# Fitting a helical minibinder to a Lactobacillus bacteriocin immunity protein

The binding site on this Lactobacillus bacteriocin immunity protein mixes leucines and prolines with charged side chains and exposed backbone groups. A partner must cover the nonpolar surface without stripping water from polar groups that it cannot pair. The candidate here is an 84-residue helical minibinder.

Target sequence: MQWAIFSNFLQKNRQESDRARTQQILKNFYASFFSDIYNERNISRYKPLRDAIALVLGRFDSGDHPMEYAAKLALYLPAKASLNRLRFTKEQQGWLKELSRLTRQVSLNFVYLSPLDSISQFSL

Starting binder sequence: GFDPISFNIDEIEAAVDDGDKDIGRQELYYEAAQILLRRLEEDAADGDDDDDDDDELRRRVRSLLPRLAPRLPPAFIRWVRRRQ

Structure prediction before any mutation:
């Protein structure tokens, strides 16, 4: 019994840490689209990615399956970038890798059918 | 450099190789693989992409689809294919 209680505390702490880390990565990723490498001529092509991140951050704020939506986002961002022929900065690449790692084991059995390449999958 | 297509393929391959059984993730991986294949086939059809790396990526995606499909509902597979 004491081992099970201790193991449960460790698992809870890891889950809380992963959630906080994921949220921080997404905040950094979102903010990166306001850097000076983006201008009036190129920013519109990146808006679907930025807007998707903002919608998922809204799920973290409301507590509505935030890690599940982050897992979907981990596949959406590279897929959308490939469809729109976009590139990521080195920092953005690092955040994608960590996002994938943090969400790899998240169960998606509750996920409803939505097009992966559509931002509507993230709508509140 | 970083290639979003190879990044997604690497993640999907790793999950399939590890025997991932989560149906929701497998559905997401299948849809992602179909999107990537469509993107790679469009480049090949345009004739301006003779990169051997893209040919290899296309082969990798084609090999993943039959590994993902057996556990997925046929209605889901049809839904994904209609959106091609």
């Amino acid at each position: 019994m004491q081992w099970a209680i201790f193991s449960n505390f460790l698992q809870k702490n890891r889950q809380e840490s992963d959630r906080a880390r994921t949220q921080q990565i997404l905040k950094n990723f979102y903010a990166s689209f306001f850097s000076d490498i983006y201008n009036e001529r190129n920013i519109s092509r990146y808006k679907p990615l930025r807007d998707a991140i903002a919608l998922v951050l809204g799920r973290f704020d409301s507590g509505d399956h935030p890690m599940e939506y982050a897992a979907k986002l981990a596949l959406y961002l590279p897929a959308k970038a490939s469809l729109n022929r976009l590139r990521f900065t080195k920092e953005q690449q690092g955040w994608l890798k960590e996002l994938s790692r943090l969400t790899r084991q998240v169960s998606l059995n509750f996920v409803y059918l939505s097009p992966l390449d559509s931002i509507s999958q993230f709508s509140l | 450099g970083f290639d979003p297509i190879s990044f997604n393929i690497d993640e999907i391959e790793a999950a399939v190789d590890d025997g991932d059984k989560d149906i929701g993730r497998q559905e997401l991986y299948y849809e992602a693989a179909q999107i990537l294949l469509r993107r790679l086939e469009e480049d090949a059809a345009d004739g301006d992409d003779d990169d051997d790396d893209d040919d290899e990526l296309r082969r990798r995606v084609r090999s993943l689809l039959p590994r993902l499909a057996p556990r997925l509902p046929p209605a889901f597979i049809r839904w994904v294919r209609r959106r091609q």

All structures and binding effects described here are computed predictions, not experimental measurements. Each trial edits the running best, initially the starting binder, and is compared with it.

## 1. F7W

Owing to F7W, the complex is predicted to weaken. In binder helix 1, F7 lies against target P78, L96 and K97, and tryptophan also reaches S100. However, binder I5, I23 and L28 lose contacts, suggesting that the larger ring disturbs the fit in this background. The edit is dropped.

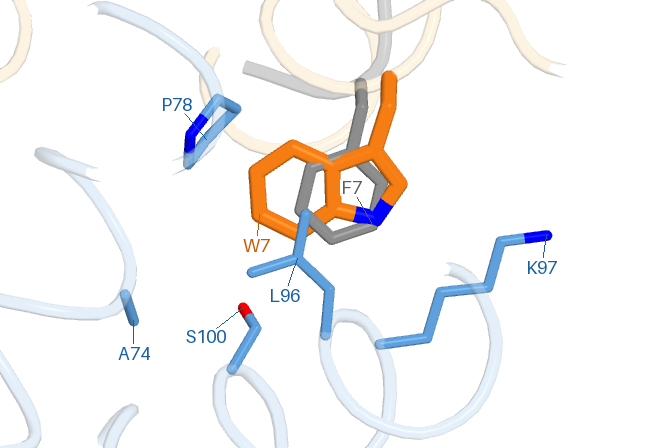
F7W beside target P78, L96, K97 and S100, with the old side chain gray, the new one orange and target residues blue. Throughout, dashed lines are the polar contacts of just the one model drawn; the text counts only contacts that most of the models share.

## 2. F2L/R39K/D43N

With F2L/R39K/D43N installed, the design is predicted to be a far inferior binder. Near the binder's N terminus, L2 keeps target Q93 but loses F88, L96 and K97. In helix 2, K39 loses arginine's hydrogen bond to the target S82 backbone, and neutral N43 gives up the salt bridge to target R85. Any of these losses may contribute, and no edit is kept.

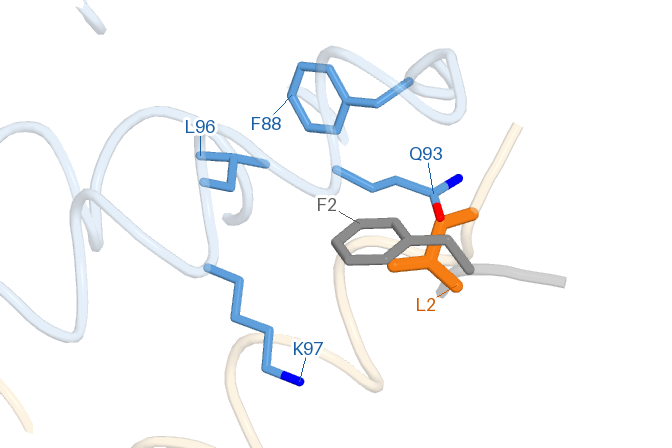
F2L beside target F88, Q93, L96 and K97.

## 3. P4I

P4I: predicted binding improves over the running best. In helix 1, isoleucine retains proline's contacts with target P78 and A81 and extends to S82 and F88. This added nonpolar reach apparently outweighs the loss of binder F2's contacts with target F88 and L96. P4I is carried forward.

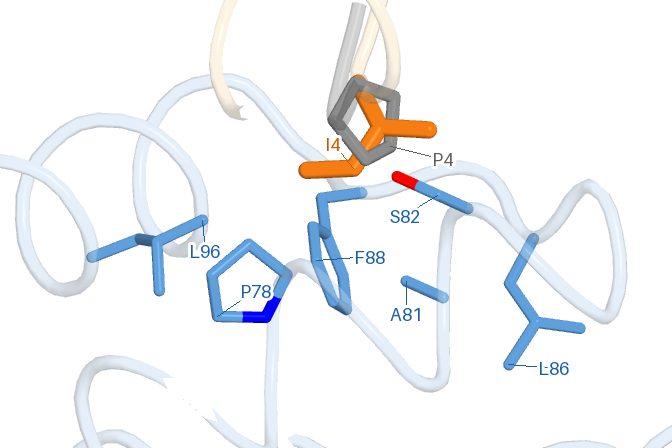
P4I beside target P78, A81, S82 and F88.

## 4. F7W/N8T/D22E

F7W/N8T/D22E is expected to strengthen the complex. Binder W7 again reaches target S100, while T8 loses asparagine's hydrogen bond to the target P78 backbone. In the following loop, E22 preserves aspartate's hydrogen bonds and also rests against target L108. Since F7W alone is unfavorable in the starting binder, either its effect depends on its neighbors or the other edits compensate. All three are carried forward.

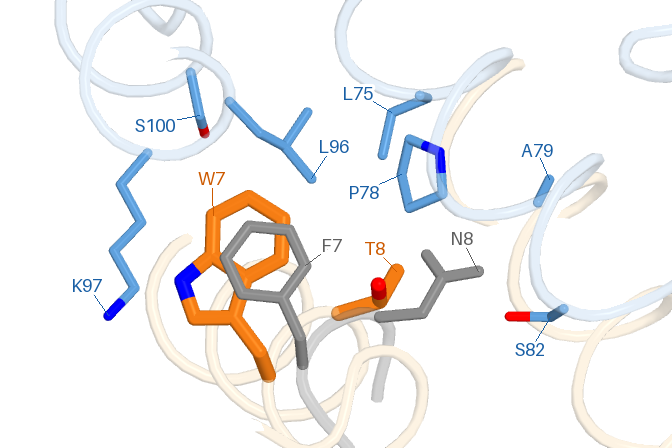
F7W/N8T beside target P78, L96, K97 and S100.

## 5. A33L/I77V

A33L/I77V leaves the binder's predicted hold on the target about as it was. These positions, in helices 2 and 4, form no lasting target contact before or after, which probably explains the indifference. Neither edit is kept.

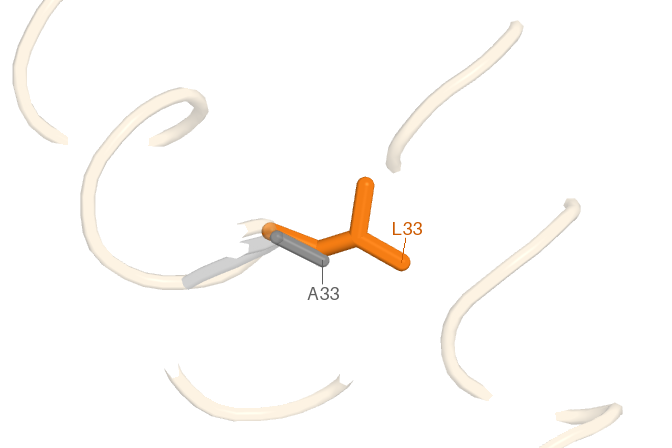
A33L, with no target residue near enough to be drawn.

## 6. I23K/L28F

After I23K/L28F, the modelled complex stays about as strong as before. In helix 2, K23 gains hydrogen bonds to target Q105 and, backbone to backbone, L108. Binder F28 trades target K72 for L113. Meanwhile binder E22 and R25 lose hydrogen bonds to the backbone of target L108 and R104, so gains and losses may cancel. The running best stands.

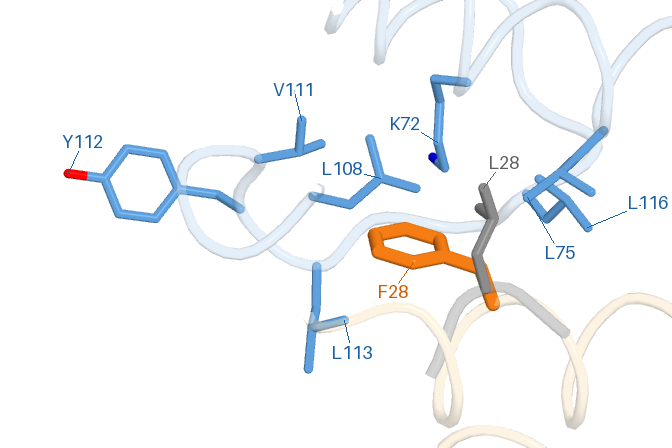
L28F beside target K72, L75, L108 and L113.

## 7. I4M/E31D/R39K

With I4M/E31D/R39K installed, the binder is expected to prove far inferior. Binder M4 adds contacts with target A81 and S82, but the shorter D31 in helix 2 loses target P115. Binder K39 remains near the like charge of target R85 without arginine's packing or its hydrogen bond to target S82. That echoes trial 2, although neither trial isolates R39K. The edits are discarded.

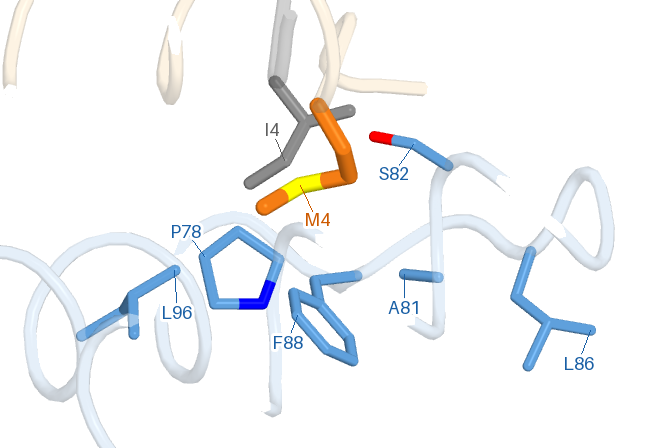
I4M beside target P78, A81, S82 and F88.

## 8. I35E/D43Y

I35E/D43Y: predicted binding deteriorates sharply versus the running best. Beforehand, I35 in binder helix 2 sits among target A79, L83, L116 and D117, and binder D43 pairs with target R85. The variant cannot be placed reliably, so its contacts are unknown. A carboxylate in a largely nonpolar patch beside an aspartate is plausibly costly, as is removing a salt bridge. Neither edit is kept.

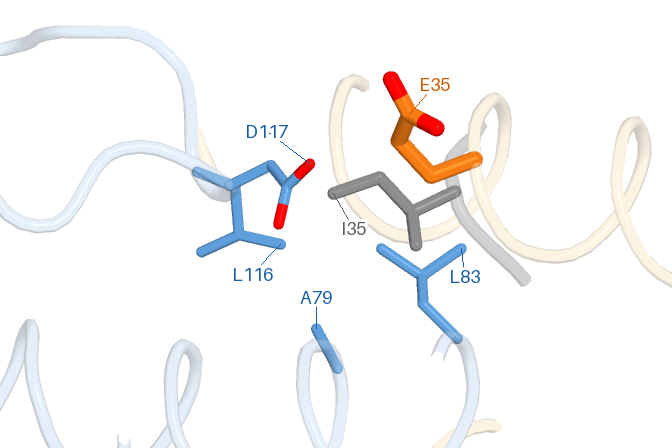
I35E with target A79, L83, L116 and D117.

## 9. E31V/F76Q

E31V/F76Q is expected to weaken the complex. Valine still touches target L116, but loses P115 and cannot supply glutamate's hydrogen bond to the L116 backbone. In binder helix 4, Q76 gives up phenylalanine's contact with target L113. Both edits reduce contact with the same target loop, so either could be responsible. Both are dropped.

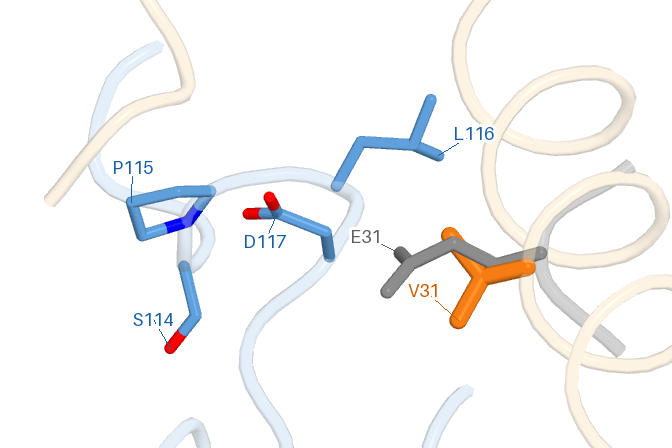
E31V beside target S114, P115, L116 and D117.

## 10. E22F/I35K/R39K

E22F/I35K/R39K leaves the predicted hold on the target much looser. Binder F22 loses the hydrogen bonds to target S107 and L108, and K39 again lacks the bond to target S82. Binder K35 forms a salt bridge with target D117 but leaves A79 and L116, and the binder shifts position. The new ion pair seems unable to repay the combined losses. The running best stands.

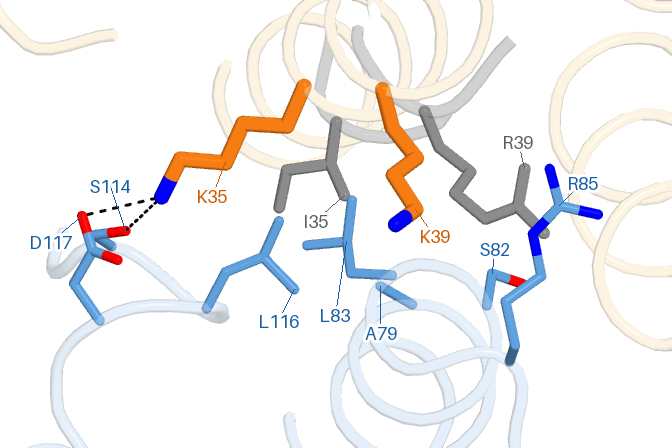
I35K/R39K beside target S82, L83, R85, L116 and D117.

## 11. I23Q/W79E

Following I23Q/W79E, the complex is predicted to stay about as stable as before. Binder position 23 has no persistent target contact with either residue. In helix 4, E79 loses tryptophan's contacts with target L113, S114 and P115. The contacts do not readily explain why this costs so little. Neither edit is kept.

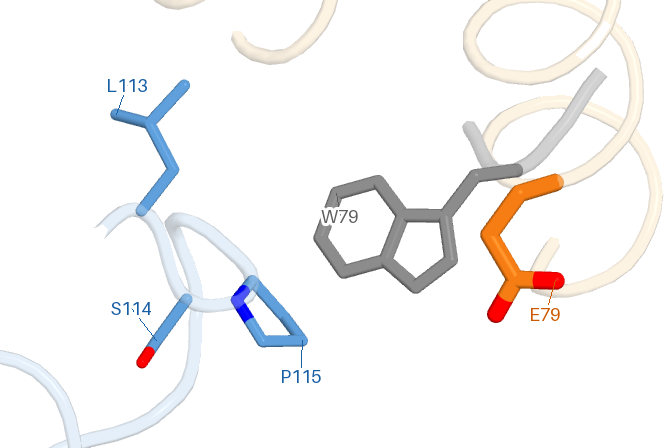
W79E beside target L113, S114 and P115.

## 12. E11N/L28V/R39D

With E11N/L28V/R39D installed, the design is computed to be a much poorer binder. In helix 1, N11 loses the hydrogen bond to target S100, while binder V28 trades target K72 for L116. Binder D39 bonds to target S82, though no longer to its backbone. Despite its complementary charge, D39 does not pair with target R85, and binder E42 loses its salt bridge to that residue. The causes cannot be separated, and all three edits are dropped.

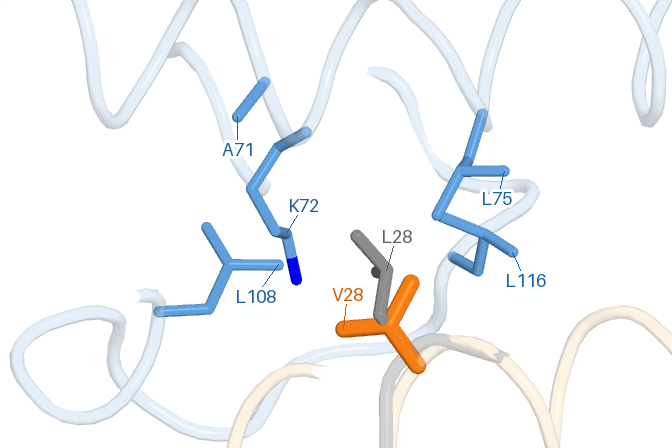
L28V beside target K72, L75, L108 and L116.

## 13. I35L

I35L: computed binding deteriorates versus the running best. Leucine keeps target L83, L116 and D117 but loses A79. Because the two side chains are nonpolar isomers, the result suggests that this patch is sensitive to where the chain branches. The binder retains I35.

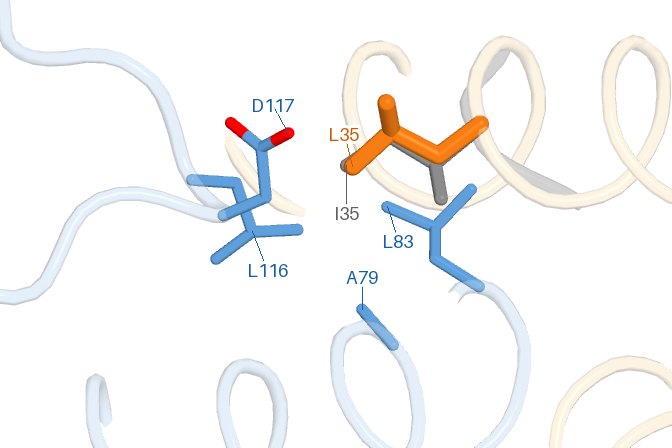
I35L beside target A79, L83, L116 and D117.

## 14. F2Y/I23V/R39P

F2Y/I23V/R39P is expected to weaken the complex greatly. No dependable arrangement of the two proteins emerges, so the fate of binder F2's contacts with target Q93 and K97 is unknown. Binder I23 has no stable contact to lose. Proline removes arginine's reach toward target S82 and R85 and may distort helix 2, a plausible but unisolated cause. The edits are discarded.

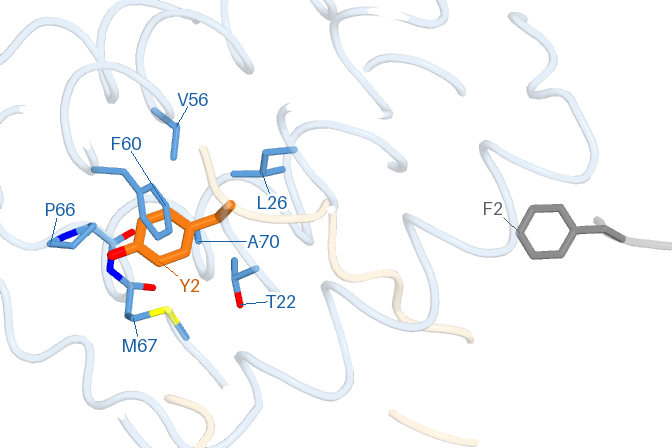
F2Y, with the variant superimposed on the earlier design's pose and target T22, L26, V56, F60 and M67 among the residues drawn.

## 15. E11V/L28A

E11V/L28A leaves the binder's predicted hold on the target tighter. Binder V11 loses the hydrogen bond to target S100. Where L28 rests against target K72, L75 and L108, alanine only grazes L75, L108 and L116. The contacts do not explain the gain, though less crowding or a smaller cost of dehydrating charge might. Both edits are carried forward.

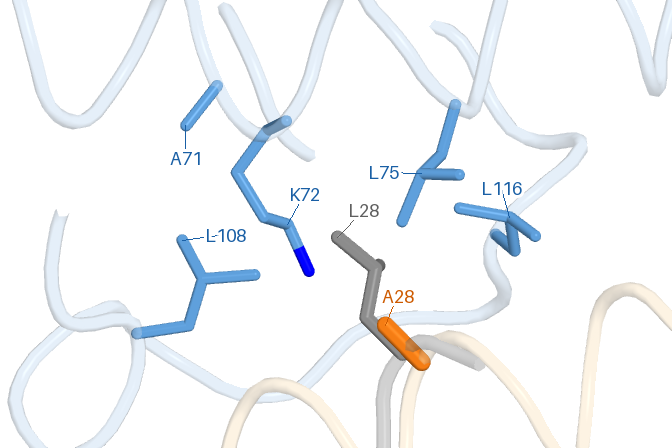
L28A beside target K72, L75, L108 and L116.

## 16. I4M/D20E/A32Y

Owing to I4M/D20E/A32Y, the modelled complex weakens. Binder M4 loses target P78 and only brushes F88, while loop position 20 stays out of contact. In helix 2, Y32 gains packing against target L75, P78, A79 and L116 and a hydrogen bond to the A79 backbone. Yet binder T8 and R25 lose target P78 and Q105, respectively, so the added bulk may unsettle the fit. No edit is kept.

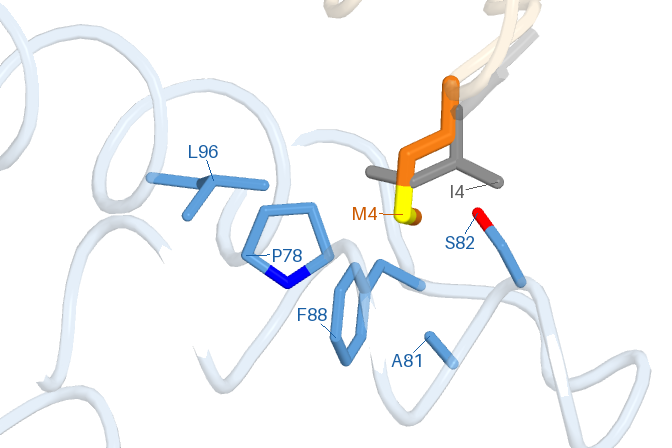
I4M beside target P78, A81, S82 and F88.

## 17. D54N

With D54N installed, the design is predicted to be a roughly equivalent binder. Neither side chain at this helix 3 position engages the target, so the charge probably matters little to recognition. The edit is not kept.

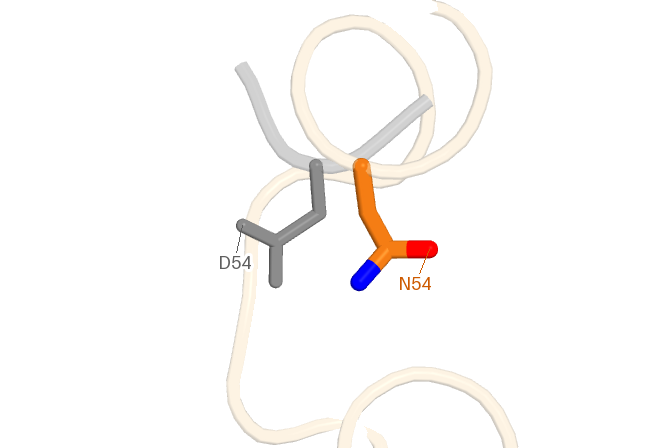
D54N, with no target residue near enough to be drawn.

## What this target wants from a binder

The overall best design comes from trial 15 and carries P4I/F7W/N8T/E11V/D22E/L28A. It is predicted to bind far better than the starting binder, with a confidently modelled interface.

Final binder sequence: GFDIISWTIDVIEAAVDDGDKEIGRQEAYYEAAQILLRRLEEDAADGDDDDDDDDELRRRVRSLLPRLAPRLPPAFIRWVRRRQ

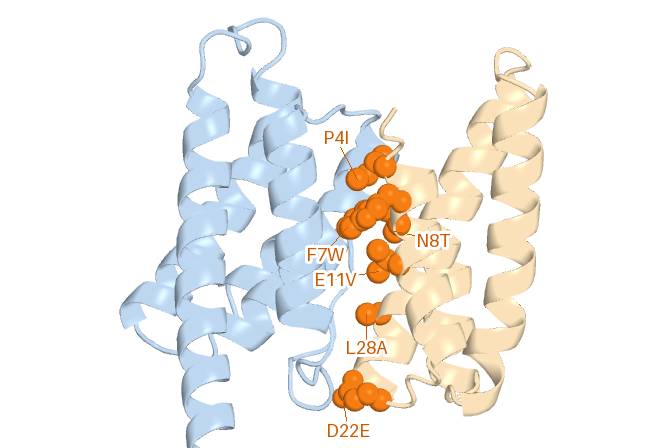
The final complex, with the target pale blue, the binder pale orange and side chains that differ from the start as orange spheres.

The predictions most clearly favor isoleucine at binder positions 4 and 35, each supported by a single edit. I4 covers target P78 and F88, and I35 fits among target A79, L83 and L116. Binder W7, against target P78, L96 and K97, is favored only in combination, as are T8 and the small nonpolar pair V11 and A28.

Around these contacts, the predictions favor polar side chains that reach the target backbone: binder E22 to target L108 and N109, binder E31 to target L116, and binder R39 to target S82. Acidic binder residues 42 and 43 pair with target R85. Support for these roles comes from modelled contacts and combined edits. Binder R25, bonded to the backbone of target R104 through V106, and binder R38, paired with target D117, remain untested.

The predictions argue against leucine or a charged residue at binder position 35, and against replacing R39, since every variant lacking it fares far worse, though always alongside other edits. They also give no reason to maximize contact: binder W79 appears dispensable, and the best design touches the target only lightly at positions 11 and 28.